# Tuning a nanobody against netrin receptor DCC-like

The target is netrin receptor DCC-like, from Amniota: MNLKREMNRSKYNSYMQVPGPVENLRAVSTSPTSILITWEPPAYANGPVQGYRLYCTEVATGKEQNIEVDGLSYKLEGLKKFTEYTLRFLAYNRYGPGVSSEDLTVRTLSDVPSVMPQNVSLEVVNSK

The starting nanobody, numbered sequentially along its chain: EVQLQASGGGLVQAGGSLRLSCAASRSISSAFWMGWYRQAPGKQRELVASILSNGRTMYPDSVKGRFAISRDNAENTVYLQMNSLKPEDTAVYYCNTYYSPRNDFWGQGTQVTVSS

This is the structural model for those sequences.
Amino acid sequence: MNLKREMNRSKYNSYMQVPGPVENLRAVSTSPTSILITWEPPAYANGPVQGYRLYCTEVATGKEQNIEVDGLSYKLEGLKKFTEYTLRFLAYNRYGPGVSSEDLTVRTLSDVPSVMPQNVSLEVVNSK
Amino acid sequence: EVQLQASGGGLVQAGGSLRLSCAASRSISSAFWMGWYRQAPGKQRELVASILSNGRTMYPDSVKGRFAISRDNAENTVYLQMNSLKPEDTAVYYCNTYYSPRNDFWGQGTQVTVSS
Repeated sequence: MNLKREMNRSKYNSYMQVPGPVENLRAVSTSPTSILITWEPPAYANGPVQGYRLYCTEVATGKEQNIEVDGLSYKLEGLKKFTEYTLRFLAYNRYGPGVSSEDLTVRTLSDVPSVMPQNVSLEVVNSK
Repeated sequence: EVQLQASGGGLVQAGGSLRLSCAASRSISSAFWMGWYRQAPGKQRELVASILSNGRTMYPDSVKGRFAISRDNAENTVYLQMNSLKPEDTAVYYCNTYYSPRNDFWGQGTQVTVSS
């Protein structure tokens, strides 16, 4: 294992005093193309949190995006329907990127047909 | 894999200036965090400047007003302008680029020696 990479994230970060992981990270699909993400600040931020960084990977393709976010919630939009995404989330302060969250995997809702059989209603559940 | 080549160190008199360069082997436009760190003999590595993808810069009080970090995305290079150098700035200076939790890269470093 490369000691230089661990020194920047783990034991040796105590001198640089980077934030610990965020608390209570949660994510839920709110539509076929969106995920709502909520969290709480790190228990040990080691100074003022300057911001948060969200990493989102589409599981099937490995395609990753990352986004600067603020506050305690964020709605991630423009996603593919019925698709698994893995999220990683970190705080950063003036000294560097903090400890990343563990992976959190969420599948977006599916869509429904625009035309429905007359006596079937379940297929409309995620139409908005 | 990203390779970082740090250069521009040397011997300089107190009160002098140096400009460090860190050339990356691939685009830095997608790096979230880029930083310069230093380590003197017998001491722990410490941050001296950072620049975020949005251009925001941050400095510890020990160098604020004397050091300035910048980047040139077209040249894939990060710079550290060091002015009003003091003997206590003597160290090996390392550059760092952080793209993601699993893509965090470091250069080999360049020696800066400030004589009184």

All structures and binding effects described here are computed predictions rather than measurements.

## Step 1: Y98D

Replacing Y98 in the nanobody's CDR3 with aspartate sharply reduces predicted binding. In the parent, the best design so far, the tyrosine ring rests against target L90 and P97. With aspartate, the calculation finds no reliable binding arrangement. Leucine and proline offer a nonpolar surface, so a short, charged side chain probably gives up useful packing while gaining no partner for its charge. The starting design remains the parent.

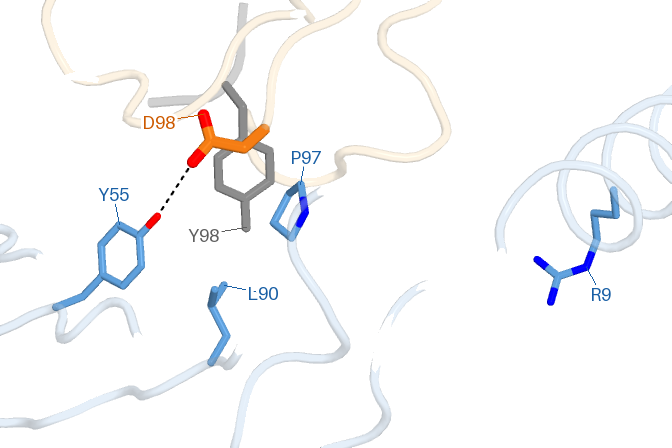
Y98D near target Y55, L90 and P97, with the old side chain in gray, the new one in orange and target residues in blue. Here and below, any dashes link polar atoms that lie close in one sampled model; the description keeps to bonds found in a majority of the models.

## Step 2: S100Y

Tyrosine at CDR3 position 100 is strongly disfavored by the calculation. The parent's serine sits against target Y55, while the variant cannot be placed on the target with confidence. An aromatic ring might seem a natural partner for Y55, but there may be too little room for one where the loop approaches so closely. Serine stays.

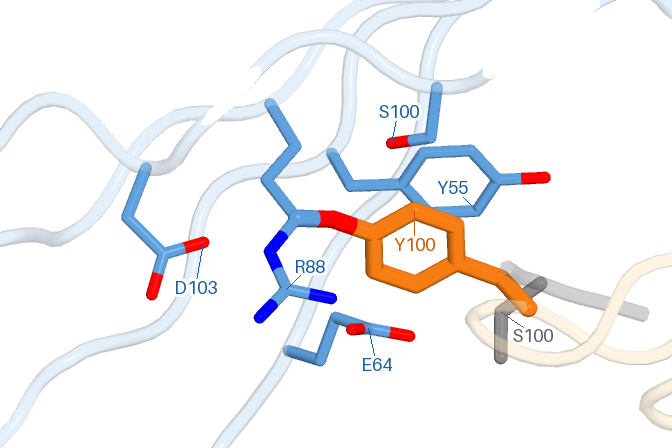
S100Y with target Y55, E64 and R88.

## Step 3: Y98R

With arginine at nanobody position 98, predicted binding falls steeply. The tyrosine's packing against target L90 and P97 gives way to an uncertain complex, as it does with aspartate. Since both charges fare badly, the likely problem is trading a broad, neutral ring for a charged group on a nonpolar patch. Y98 is kept.

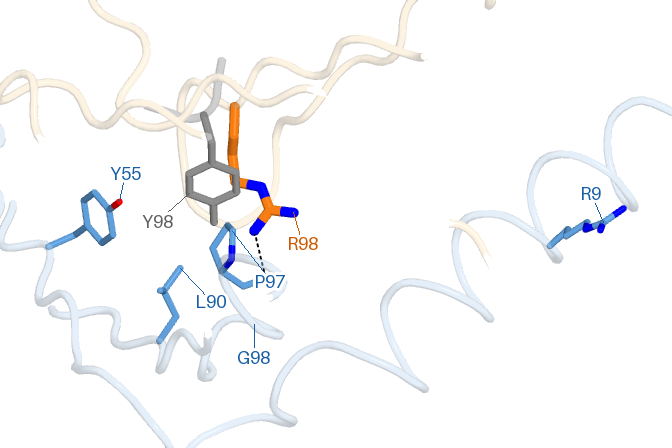
Y98R with target Y55, L90 and P97.

## Step 4: R56H

Changing R56 in CDR2 to histidine leaves predicted binding essentially unchanged. The arginine hydrogen-bonds to target Q50, whereas the shorter histidine makes no consistent contact with the target. Framework Y37 also loses its contact with target M16. Neither interaction seems to contribute much here, a reminder that a hydrogen bond in a model can be dispensable. With nothing gained, the parent keeps R56.

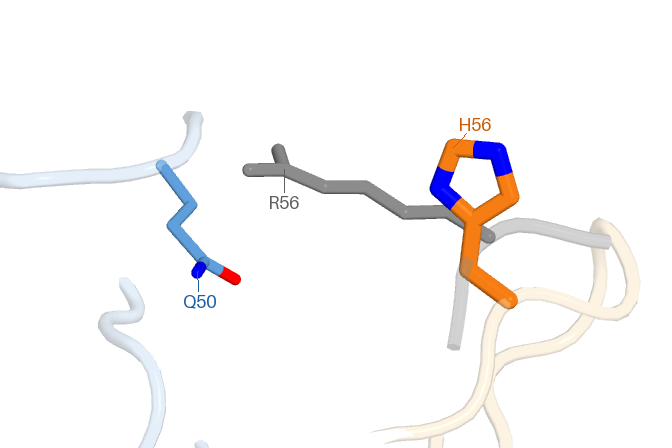
R56H beside target Q50.

## Step 5: S53D

Aspartate in place of CDR2 S53 improves predicted binding. The serine makes a hydrogen bond to the target's R53, and the aspartate turns this into a salt bridge. A carboxylate suits an arginine well, since it can accept hydrogen bonds and complement the positive charge with little added bulk. Elsewhere, nanobody R102 gains packing against target R88, although the new charge pair is the more direct explanation. The S53D design becomes the parent.

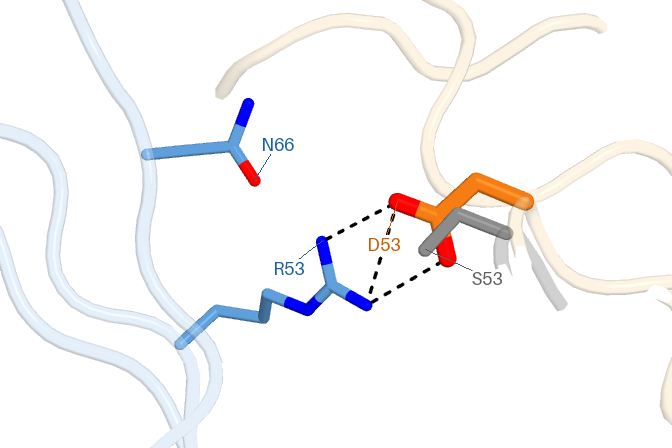
S53D with target R53 and N66.

## Step 6: S100H

Predicted binding is greatly reduced when nanobody S100 becomes histidine. Like the serine, the histidine touches target Y55, but the nanobody shifts and the neighboring residues lose their hold. Nanobody Y99 no longer makes its backbone hydrogen bond to Y55, and P101 comes away from both Y55 and the target's own S100. Together with the tyrosine result, this suggests that a ring here pushes CDR3 out of position. The substitution is dropped.

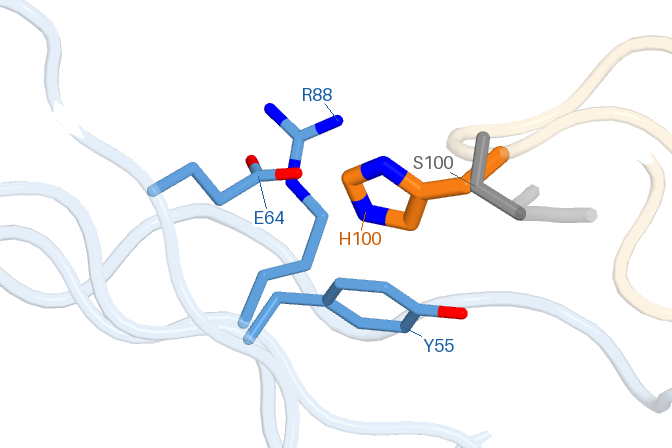
S100H with target Y55, E64 and R88.

## Step 7: S100T

The calculation disfavors threonine at nanobody position 100, though less severely than either ring. Threonine keeps the serine's contact with target Y55, and nanobody R56 even gains a hydrogen bond to the backbone of target Q50. These contacts do not explain the decline. All three replacements are larger than serine, however, so even an added methyl group may be awkward at this site. The parent retains S100.

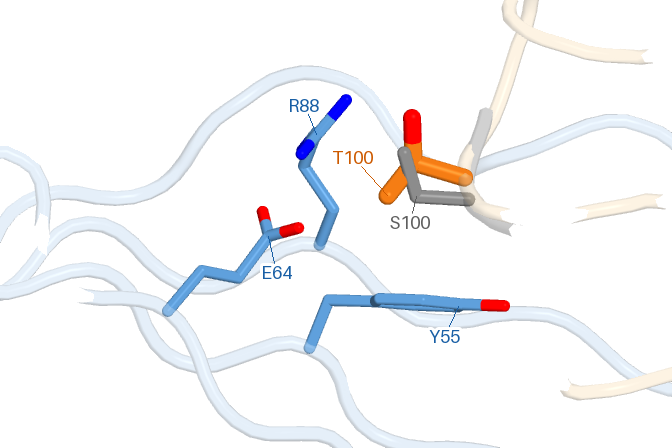
S100T with target Y55, E64 and R88.

## Step 8: L52W

Enlarging CDR2 L52 to tryptophan reduces predicted binding. Leucine packs against target Y92, and tryptophan extends that footprint to N93, R94 and G96. The nanobody also moves. Its S100 gains a hydrogen bond to target E64, but W33 loses its packing against target Y95, and Y37 loses a hydrogen bond to that residue's backbone.

The bulky indole appears to win its own contacts at the expense of the surrounding fit. Leucine is retained.

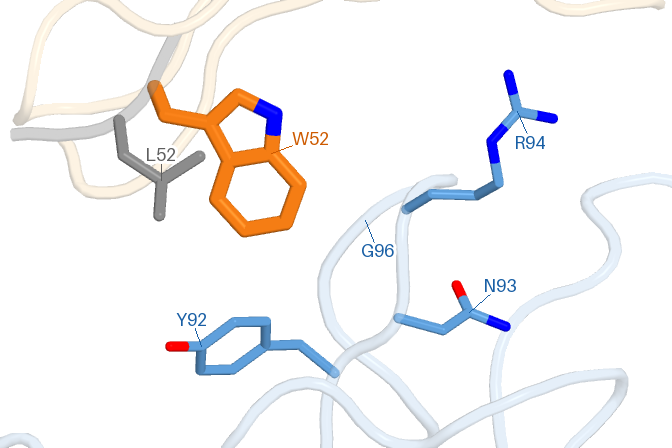
L52W with target Y92, N93, R94 and G96.

## Step 9: Y59F

Phenylalanine at CDR2 position 59 makes no appreciable difference to predicted binding. Both Y59 and F59 hydrogen-bond to target R94 through the nanobody's backbone. Removing the side-chain hydroxyl leaves that backbone intact, which plausibly explains the tolerance. The parent continues with tyrosine.

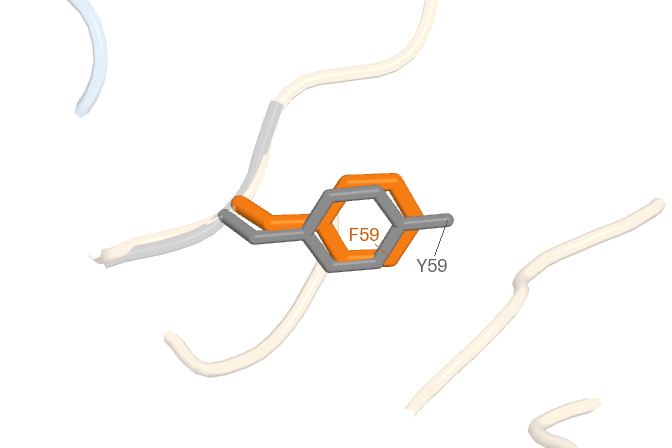
Y59F, with no target residue close enough to be drawn.

## Step 10: Y98D

Made in the parent that carries S53D, Y98D again causes a large drop in predicted binding. The tyrosine covers target L90 and P97, and with aspartate the model settles on no dependable complex. The salt bridge available in CDR2 apparently cannot compensate for this change in CDR3, so Y98 stays.

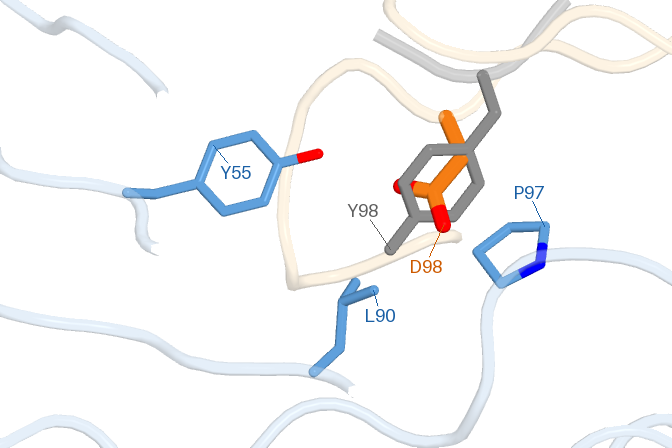
Y98D with target Y55, L90 and P97.

## Step 11: F32G

Removing the side chain of CDR1 F32 is disfavored by the calculation. The phenylalanine lies against target R53, Y92 and P97, while glycine only grazes R53. As the nanobody shifts, its W33 picks up target Y92 but loses Y95, and its Y99 loses the backbone hydrogen bond to target Y55. The ring probably fills a space that helps hold both CDR1 and CDR3 in register. F32 is kept.

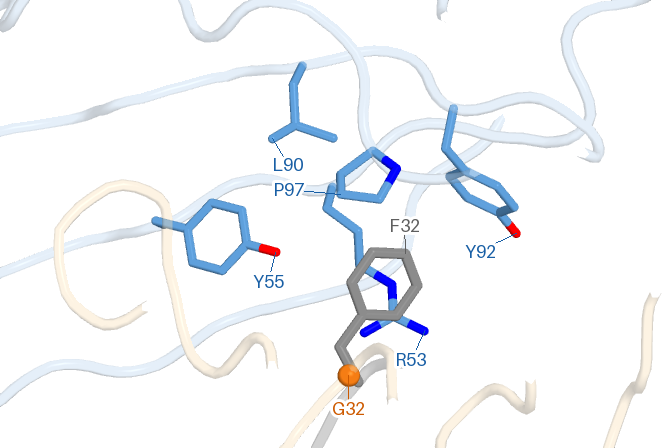
F32G with target R53, Y92 and P97.

## Step 12: F32Y

Tyrosine at nanobody position 32 lowers predicted binding drastically. Where phenylalanine nestles among target R53, Y92 and P97, the tyrosine variant yields no trustworthy placement. Only a hydroxyl has been added, yet the result is worse than deleting the ring. Without reliable contacts the cause is uncertain, but the site may have neither room nor a suitable partner for a polar tip. The parent is unchanged.

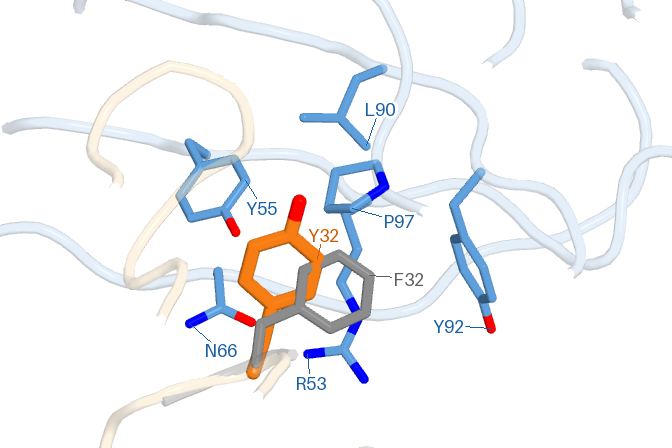
F32Y laid onto the parent's pose, with target R53, Y55, Y92 and P97.

## Step 13: W33L

The calculation strongly disfavors leucine in place of CDR1 W33. Tryptophan spreads across the target loop at Y95, G96 and P97, and the leucine variant has no well-defined binding mode. Being hydrophobic is apparently not enough. Glycine leaves the target's backbone exposed, and a wide, flat indole can likely cover this stretch in a way that a small, branched side chain cannot. W33 remains.

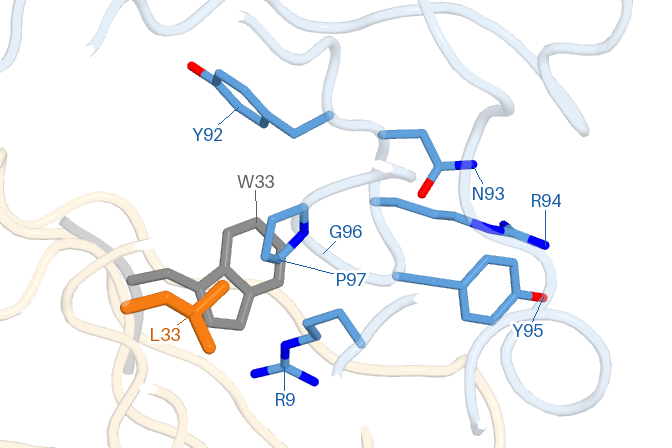
W33L with target Y95, G96 and P97.

## Step 14: M58F

Predicted binding is improved by changing CDR2 M58 to phenylalanine. Methionine packs against target R94, and phenylalanine keeps that contact while also reaching Q50. Nearby, nanobody R56 now packs against Q50 and hydrogen-bonds to its backbone. In exchange, nanobody Y37 loses its hydrogen bond to the backbone of target Y95, and R102 loses its packing against target R88.

A flat ring can lie along the nonpolar stems of arginine and glutamine, and engaging Q50 together with R94 may account for the gain. M58F joins S53D in the new parent.

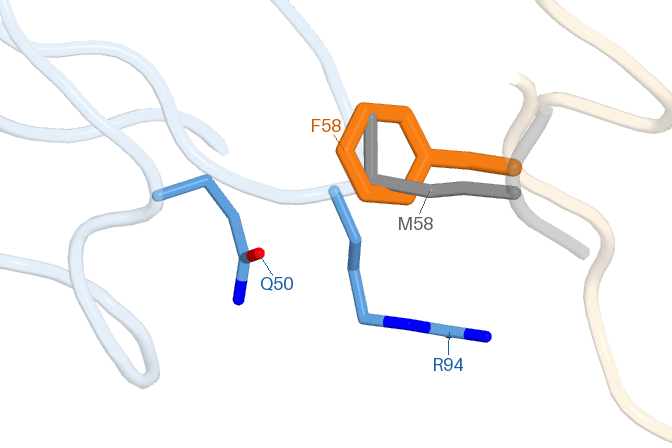
M58F with target Q50 and R94.

## Step 15: F58Q

With glutamine at nanobody position 58, predicted binding stays about level with the parent's. Phenylalanine packs against target Q50 and R94; glutamine keeps the R94 packing and hydrogen-bonds to Q50 instead. Nanobody R56 gives up its packing against Q50 and its bond to the Q50 backbone, while framework Y37 and W106 gain contact with target M16.

An aromatic ring thus seems optional here. What phenylalanine and glutamine share, and methionine lacks, is contact with both Q50 and R94. As glutamine brings no clear advantage, F58 stays.

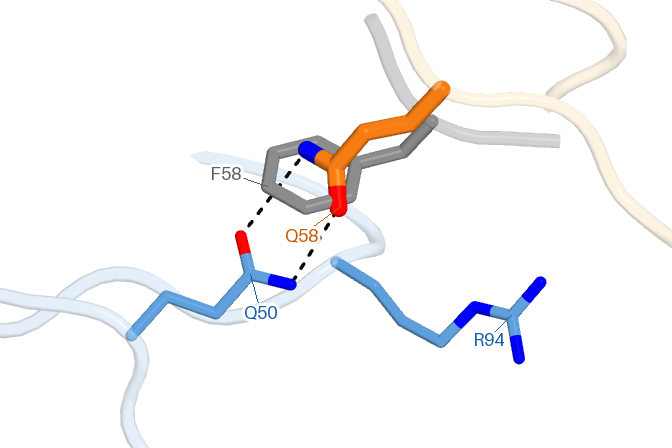
F58Q with target Q50 and R94.

## Step 16: F32Q

Glutamine at CDR1 position 32 brings a large reduction in predicted binding. In place of phenylalanine's packing against target R53, Y92 and P97, it hydrogen-bonds to R53, Y55 and N66 and leans on the latter two. The nanobody shifts, its W33 trades target Y95 for Y92, and its R56 loses its packing against target Q50 and its bond to that backbone.

The new hydrogen bonds do not appear to replace the ring. Glycine, tyrosine and glutamine together suggest that this site needs nonpolar filling, and that an ill-suited polar group costs more than an empty space. The parent keeps F32.

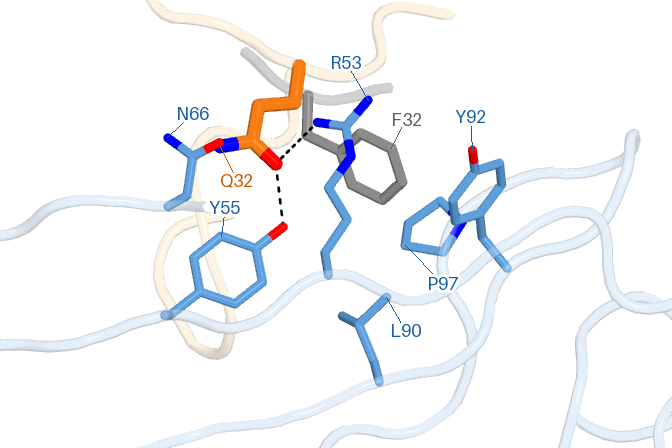
F32Q with target R53, Y55, N66, Y92 and P97.

## The final design

The best design carries S53D and M58F. Its interface is modelled with confidence, and its predicted binding is much better than that of the starting nanobody.

Its sequence is: EVQLQASGGGLVQAGGSLRLSCAASRSISSAFWMGWYRQAPGKQRELVASILDNGRTFYPDSVKGRFAISRDNAENTVYLQMNSLKPEDTAVYYCNTYYSPRNDFWGQGTQVTVSS

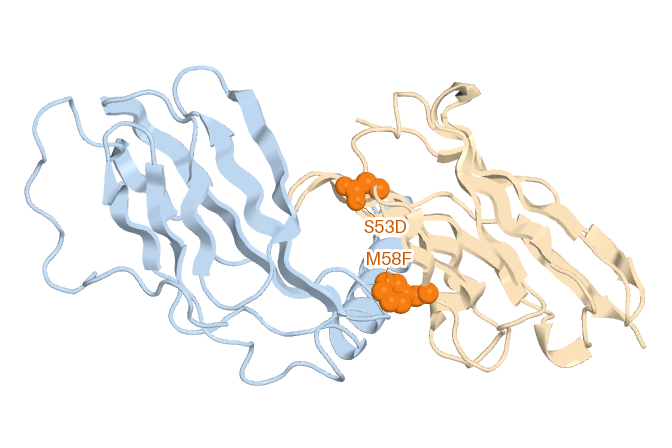
The final complex, with the target in pale blue, the nanobody in pale orange and the side chains that differ from the start as orange spheres.

## What this target wants from a binder

The predictions favor an aromatic core over the target's L90, Y92 and Y95–P97 surface. On the nanobody, that means phenylalanine at 32, tryptophan at 33 and tyrosine at 98, all of which meet target P97. Every replacement tried at these positions is disfavored, including charges at 98, polar groups or glycine at 32, and the smaller leucine at 33.

Beside this core, the calculation prefers modest side chains. Serine at nanobody position 100 seems to let CDR3 lie close to target Y55, and leucine at 52 fits against target Y92 better than tryptophan does. Added bulk at either position is best avoided, even when it creates contacts.

The predicted gains lie in CDR2: aspartate at 53 to pair with the target's R53, and a side chain at 58 that engages both target Q50 and R94, whether phenylalanine or glutamine. Positions 56 and 59 tolerate the substitutions tried. Overall, the predictions favor complementing the target's polar residues while leaving the aromatic core and the nanobody's placement undisturbed.